Biochemist: How does a binder grip greasy side chains set among charged and polar ones? That is the problem at this site on a DUF2203 domain-containing protein from Archangiaceae.

The target is: MRYFGVDEANRVVPLLTRTFEKVRPWVSRAQELSKELEALKGQGKRDAFTETLQEQHARLLEQIRTELHPLQEMGIEVKTADGLVDFHALLGGRTVYLCWRYGETAVGHWHELDTGFAGRQRIEDPEAFTPTYLS

The starting 64-residue minibinder is: SKAEKKAEIKEEQQEAFLRMVAYSIKADQAFKDGDPKAYAKYDKLARKYRKKYREKYEELRELQ

Folding the sequences together gives this model.
């Protein structure tokens, strides 16, 4: 498992910003298509139009997957597809998350593994988060 | 065969990643809706399939 320091995480922020700037419109469209497909399914419609929407939805999911895959390979956890990510970090020997949301210019918050975004706290001492790899 | 085993693991890996993406999109919707219960549910599911993706990645690497 890769653990990030604050400086390491901050060096990734430009890539995160570009990635989610591209992906966010696709996520919105995929959500719209899902709602439309559920409505058509509820009406029992299985025509060529419904098939076209299903194909568009599948292509969008694949596009999103392809763009997010490099982040997964770097050890970055995508929490929401429109730009909420967590980095594993160590704080006093315990595993926590450094937290970033699309639109933030830096990684400025952290939270415990089980509290999520709602429980995130401002980083007071960036040096307290030690980068390391545990094998 | 080794080739058949690799193909099976790759298929499982791709399915796990696609499910992780799908749940990440649902988590995004729950976040926008201000629904912390739904967010926690979909975040947990996305983490489950992210873990499965990594397990399959390691299995493939060890077969190389």
């Amino acid at each position: 498992m890769r653990y990030f320091g604050v400086d390491e995480a901050n060096r990734v922020v430009p890539l995160l910003t570009r990635t989610f700037e591209k992906v966010r419109p696709w996520v919105s469209r995929a959500q719209e298509l899902s709602k439309e497909l559920e409505a058509l399914k509820g009406q029992g419609k299985r025509d060529a139009f419904t098939e076209t929407l299903q194909e568009q939805h599948a292509r969008l999911l694949e596009q999103i997957r392809t763009e997010l895959h490099p982040l997964q390979e770097m050890g970055i956890e995508v929490k929401t597809a429109d730009g909420l990510v967590d980095f594993h970090a160590l704080l006093g020997g315990r595993t926590v998350y450094l937290c970033w949301r699309y639109g933030e210019t830096a990684v400025g918050h952290w939270h415990e593994l089980d509290t999520g975004f709602a429980g995130r706290q401002r980083i007071e001492d960036p040096e307290a988060f030690t980068p390391t790899y545990l094998s | 065969s080794k080739a058949e085993k690799k193909a099976e693991i790759k298929e499982e890996q791709q399915e796990a990643f696609l499910r992780m993406v799908a749940y990440s999109i649902k988590a995004d919707q729950a976040f926008k809706d201000g629904d912390p219960k739904a967010y926690a549910k979909y975040d947990k599911l996305a983490r489950k399939y992210r873990k499965k993706y990594r397990e399959k990645y390691e299995e493939l690497r060890e077969l190389q």

Structural biologist: It has to cover the hydrocarbon without leaving polar groups buried and unpartnered. Every structure and binding change here is a computer prediction rather than a measurement.

Biochemist: The first design is V21I+R50G. Binder Val21 sits against target Ile64 and Arg65, while binder Arg50 touches target Gln72, pairs with Glu77 and hydrogen-bonds to Val78's backbone. What happens?

Structural biologist: Predicted binding is improved, making this the running best. Ile21 keeps the same partners, Gly50 has no lasting contact, and binder Tyr53 gains target Gln72. Isoleucine may fill the space better, though the swaps come together.

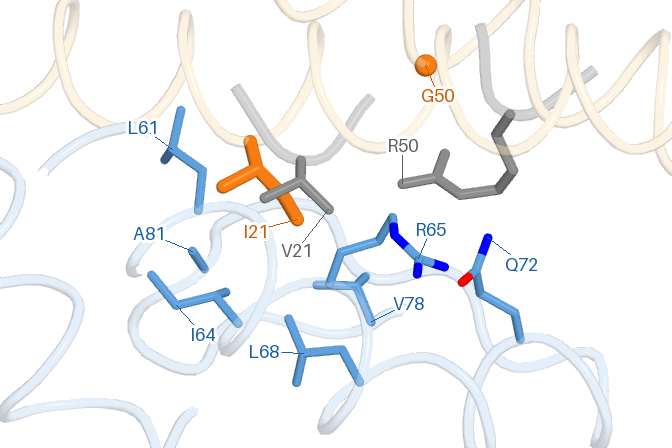
V21I+R50G, with old side chains gray, new ones orange and target residues blue, including Ile64, Arg65 and Gln72. Dashes in these pictures mark polar contacts in a single prediction; only those that persist from model to model count as bonds in the text.

Biochemist: What about I21V+R54M? Binder Ile21 meets target Ile64 and Arg65; Arg54, on the binder's second helix, forms a salt bridge with target Glu77.

Structural biologist: Predicted affinity falls sharply, and no reliable bound arrangement emerges. Lost bulk, lost charge pairing or both could be responsible.

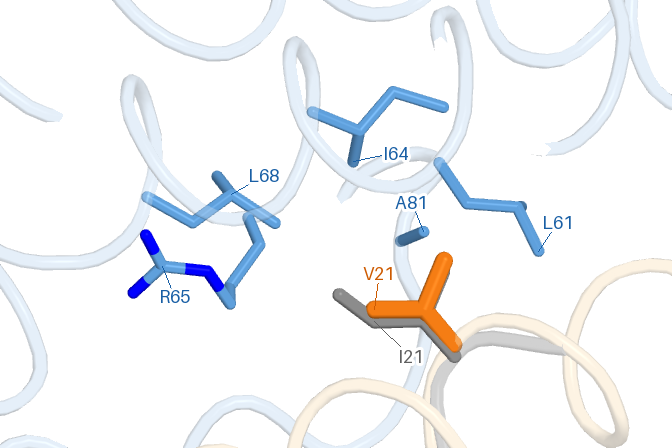
I21V beside target Ile64, Arg65 and Leu68.

Biochemist: And Q14L? Gln14, on the binder's first helix, rests against target Arg65.

Structural biologist: This design is a far poorer predicted binder. Leucine's side chain cannot hydrogen-bond, but the binder's placement is too uncertain for contacts to explain the loss.

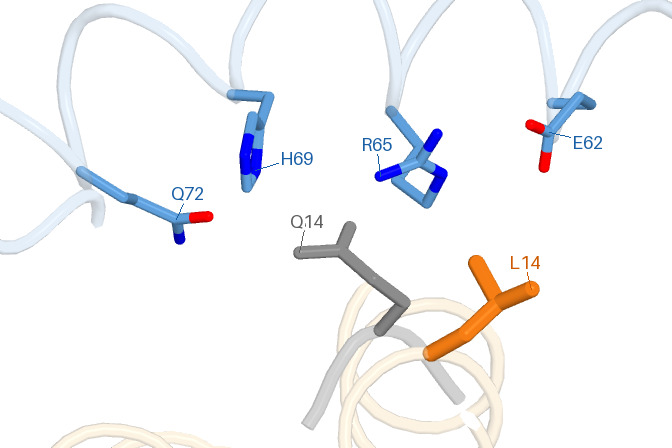
Q14L near target Arg65 and His69.

Biochemist: What does I25Y do? Binder Ile25 lies against target Val27 and Gln31.

Structural biologist: Predicted binding is greatly reduced, with no dependable placement. The aromatic ring may be too bulky here.

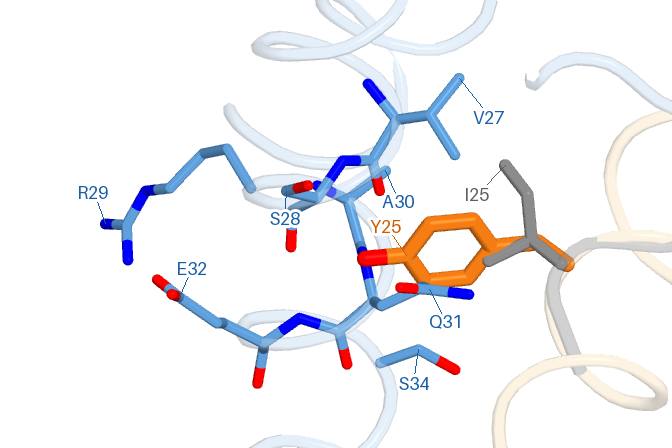
I25Y laid onto the earlier design's pose, near target Val27 and Gln31.

Biochemist: Take G50R+Y57K. Binder Gly50 has no regular partner, and Tyr57 only grazes target Gln72, Glu73 and Gly75.

Structural biologist: Predicted affinity rises substantially, and both swaps enter the running best. Arg50 leans on target Lys79 despite their like charges, Lys57 holds no contact, and binder Tyr53 hydrogen-bonds to target Gln72. Replacing glycine may steady the helix, but either swap could supply the gain.

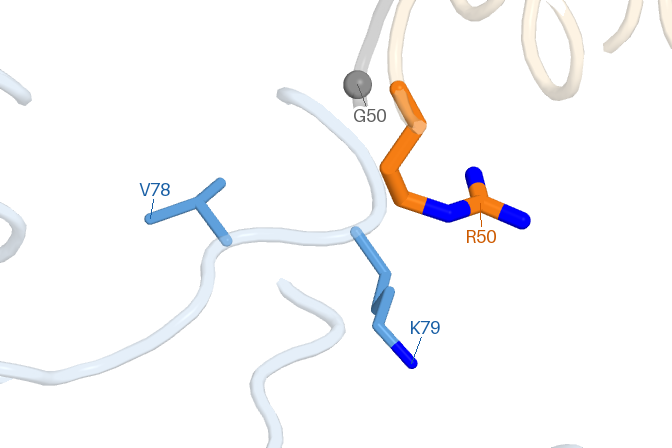
G50R beside target Val78 and Lys79.

Biochemist: How does L18M fare? Binder Leu18 covers target Leu61 and Arg65.

Structural biologist: The design is predicted to bind more weakly. Met18 keeps both and adds target Glu62, so the contacts offer no explanation; perhaps its flexible chain costs more to immobilize.

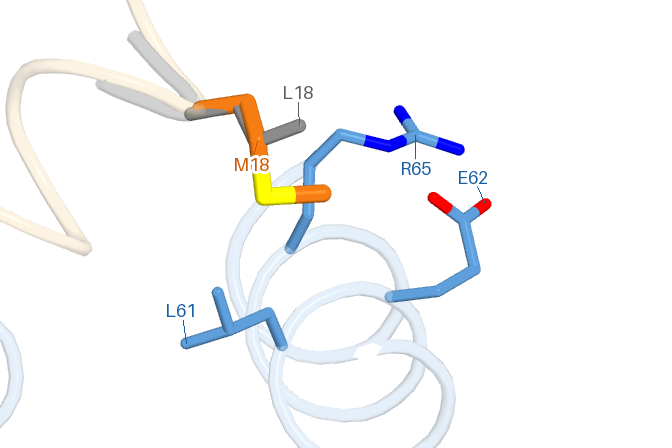
L18M with target Leu61, Glu62 and Arg65.

Biochemist: And K32Q, where binder Lys32 hydrogen-bonds to target Gln31?

Structural biologist: Predicted binding is essentially unchanged, and Lys32 stays. Glutamine only brushes target Gln31, suggesting that the bond contributes little.

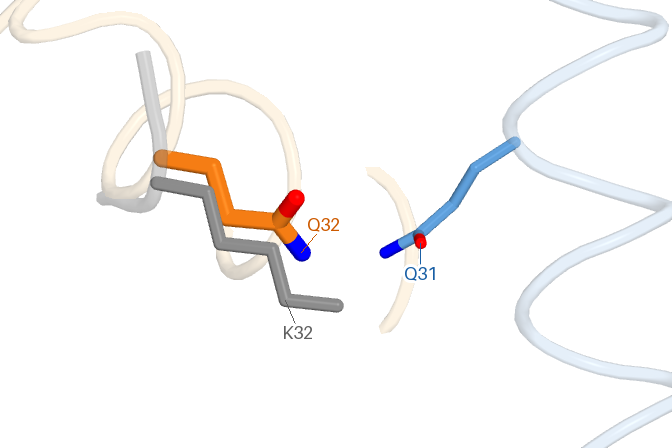
K32Q beside target Gln31.

Biochemist: Consider I25V+R61A. Binder Ile25 contacts target Val27, Gln31 and Ala81, while binder Arg61 skims target Ser135.

Structural biologist: Predicted affinity falls. Val25 loses target Ala81 and Ala61 has no lasting partner, although binder Arg50 gains target Glu77. Shortening Ile25 is a plausible cause, but this pair cannot establish it.

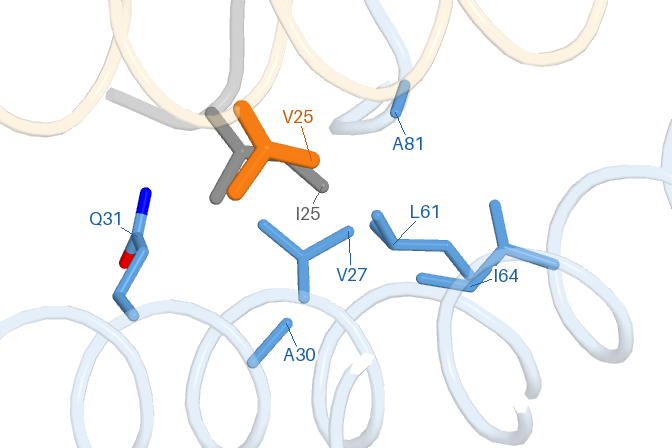
I25V among target Val27, Gln31 and Ala81.

Biochemist: What of R54K? Binder Arg54 pairs with target Glu77, close to the target's positive Lys79.

Structural biologist: Predicted affinity stays about level, and the running best keeps arginine. Lys54 preserves the salt bridge and hydrogen-bonds to target Tyr97, so either positive side chain seems adequate.

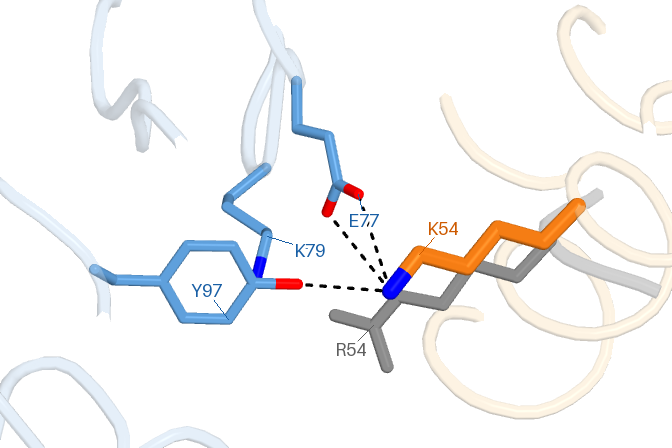
R54K with target Glu77, Lys79 and Tyr97.

Biochemist: And Q14L+F17N? Binder Gln14 hydrogen-bonds to target Arg65; binder Phe17 spreads across target Arg65, Leu68, Gln72 and Val78.

Structural biologist: This is a poorer predicted binder. Both new residues touch target Arg65, and Asn17 hydrogen-bonds to target Gln72, but the ring's contacts with Leu68 and Val78 disappear. Binder Ile25 also loses target Ala81, and binder Tyr53 its bond to Gln72. The missing hydrophobic ring may be the main cost.

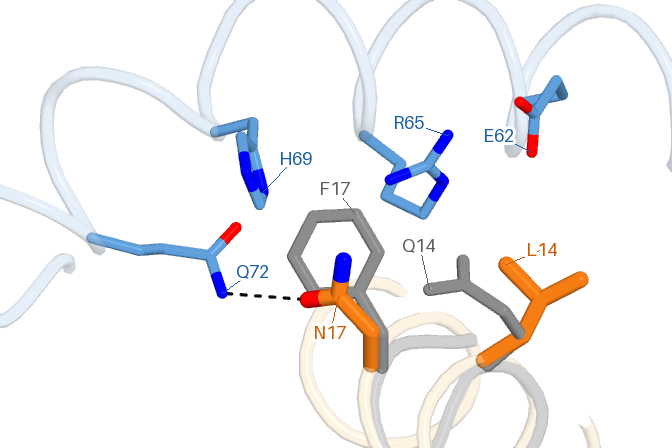
Q14L+F17N, with the old binder laid onto the new pose, near target Arg65, His69 and Gln72.

Biochemist: How about Q14S+S24Q? Binder Gln14 has that bond to target Arg65, and binder Ser24 touches target Thr80.

Structural biologist: Predicted affinity falls steeply. Yet Ser14 still bonds to Arg65, and Gln24 adds hydrogen bonds to the target backbone at Lys79 and Ala81. Binder Gln29 loses target Lys35, so the larger Gln24 might shift the helix, but neither swap is isolated.

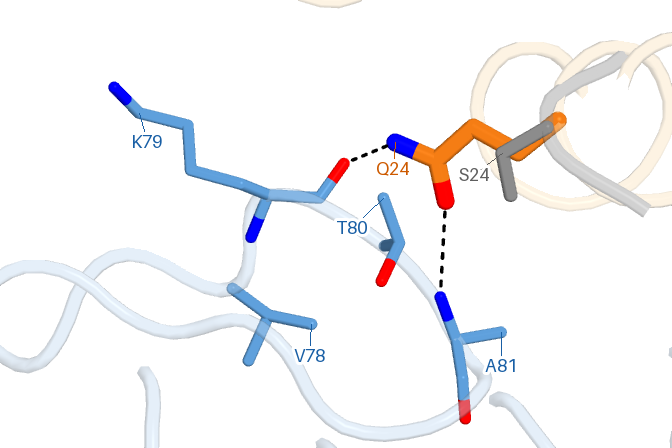
S24Q beside target Lys79, Thr80 and Ala81.

Biochemist: What follows from L18R, given binder Leu18's contacts with target Leu61 and Arg65?

Structural biologist: Predicted binding is reduced. Arg18 forms a salt bridge with target Glu62, but leaves Leu61 and lies near the positive Arg65. Binder Ile21 also loses target Ile64 and Arg65. The new pairing apparently cannot repay the disturbed packing.

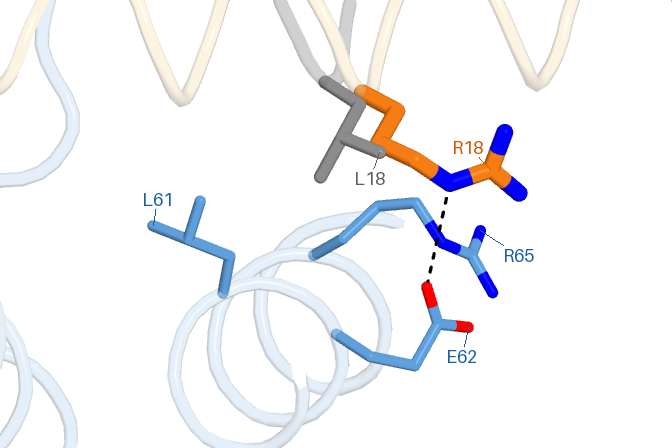
L18R with target Leu61, Glu62 and Arg65.

Biochemist: And I21V alone? Binder Ile21 nestles against target Ile64 and Arg65.

Structural biologist: That design is predicted to bind far more weakly. Val21 scarcely reaches target Ile64, Leu68 and Ala81, suggesting that isoleucine's extra carbon makes the fit snug.

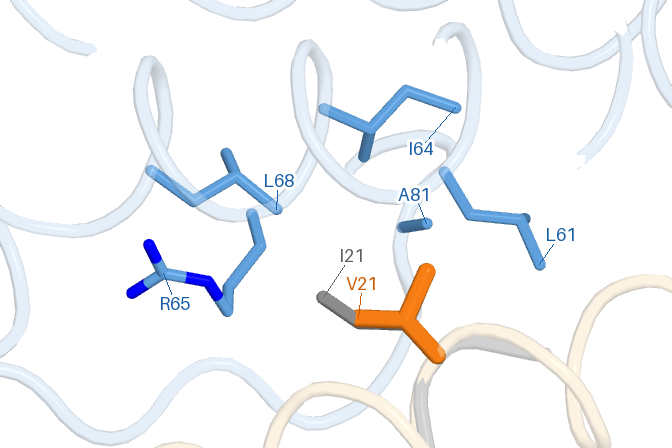
I21V among target Ile64, Leu68 and Ala81.

Biochemist: What about Q29R? Binder Gln29 lies along target Gln31 and Lys35.

Structural biologist: Predicted affinity falls. Arg29 stays against Lys35, probably incurring charge repulsion, and binder Ile25 loses target Ala81.

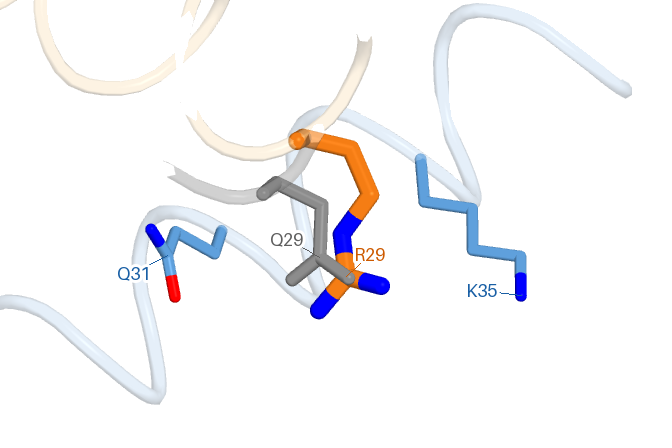
Q29R beside target Gln31 and Lys35.

Biochemist: What does Q14L do in this running best, where binder Gln14 hydrogen-bonds to target Arg65?

Structural biologist: The design is predicted to bind more tightly and becomes the running best. Leu14 touches target His69, with a backbone hydrogen bond to Arg65. Binder Phe17 also gains His69, binder Tyr53 switches its hydrogen bond from target Gln72 to His69, and binder Lys10 pairs with target Glu73. The same swap fares badly without G50R+Y57K, so its benefit seems to depend on how the second helix sits.

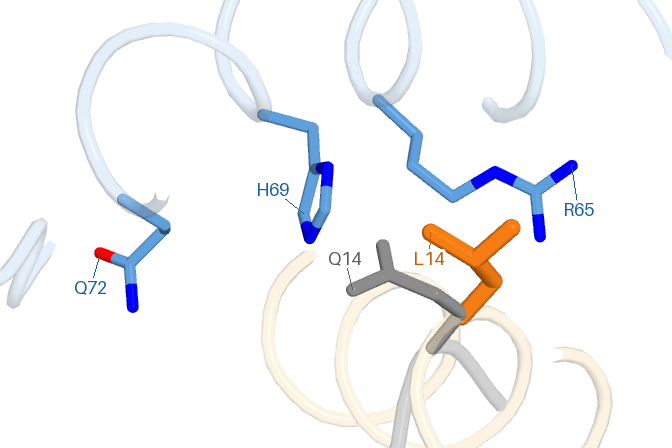
Q14L with target Arg65, His69 and Gln72.

Biochemist: And I25V alone? Binder Ile25 touches target Val27, Gln31 and Ala81, with a backbone hydrogen bond to Gln31.

Structural biologist: Predicted binding is sharply reduced. Val25 retains only its packing against target Gln31, so it is probably too short to span this patch.

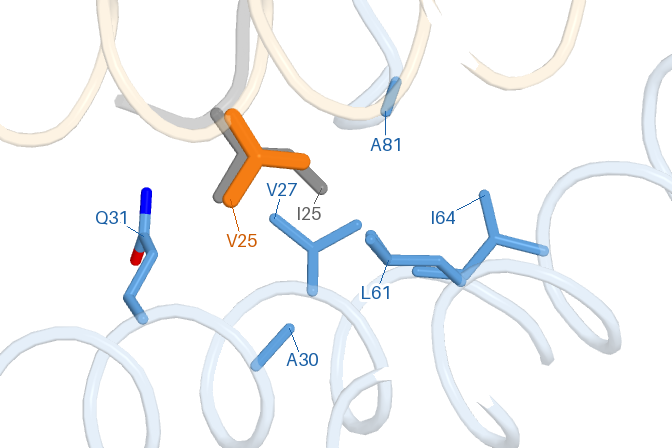
I25V near target Val27, Gln31 and Ala81.

Biochemist: Which design comes out best overall?

Structural biologist: The one carrying Q14L+V21I+Y57K, with Arg50 restored. It is a far better predicted binder than the start, with a confidently modelled interface.

Its sequence is: SKAEKKAEIKEEQLEAFLRMIAYSIKADQAFKDGDPKAYAKYDKLARKYRKKYREKKEELRELQ

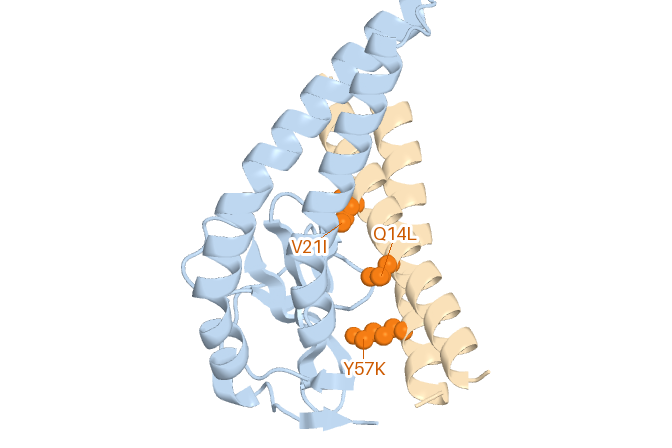
The final complex, with the target pale blue, the binder pale orange and side chains differing from the start as orange spheres.

Biochemist: So what does this target want from a binder?

Structural biologist: The predictions favor a closely fitted hydrophobic face on the binder's first helix. The clearest cases are Ile21 against target Ile64 and Arg65, and Ile25 against target Val27, Gln31 and Ala81. Binder Leu18 covers target Leu61, and binder Phe17 probably matters for reaching target Leu68 and Val78. Leucine at binder position 14 helps with Arg50 and Lys57 in place.

Polar contacts surround that face: binder Lys10 with target Glu73, binder Tyr53 with target His69, binder Arg50 with the backbone of target Lys79, and arginine or lysine at binder position 54 with target Glu77.

In the binder, the predictions disfavor valine at 21 or 25, tyrosine at 25, methionine at 18, and arginine at 18 or 29, beside the target's positive charges. They favor preserving the packing over adding a hydrogen bond or salt bridge at its expense.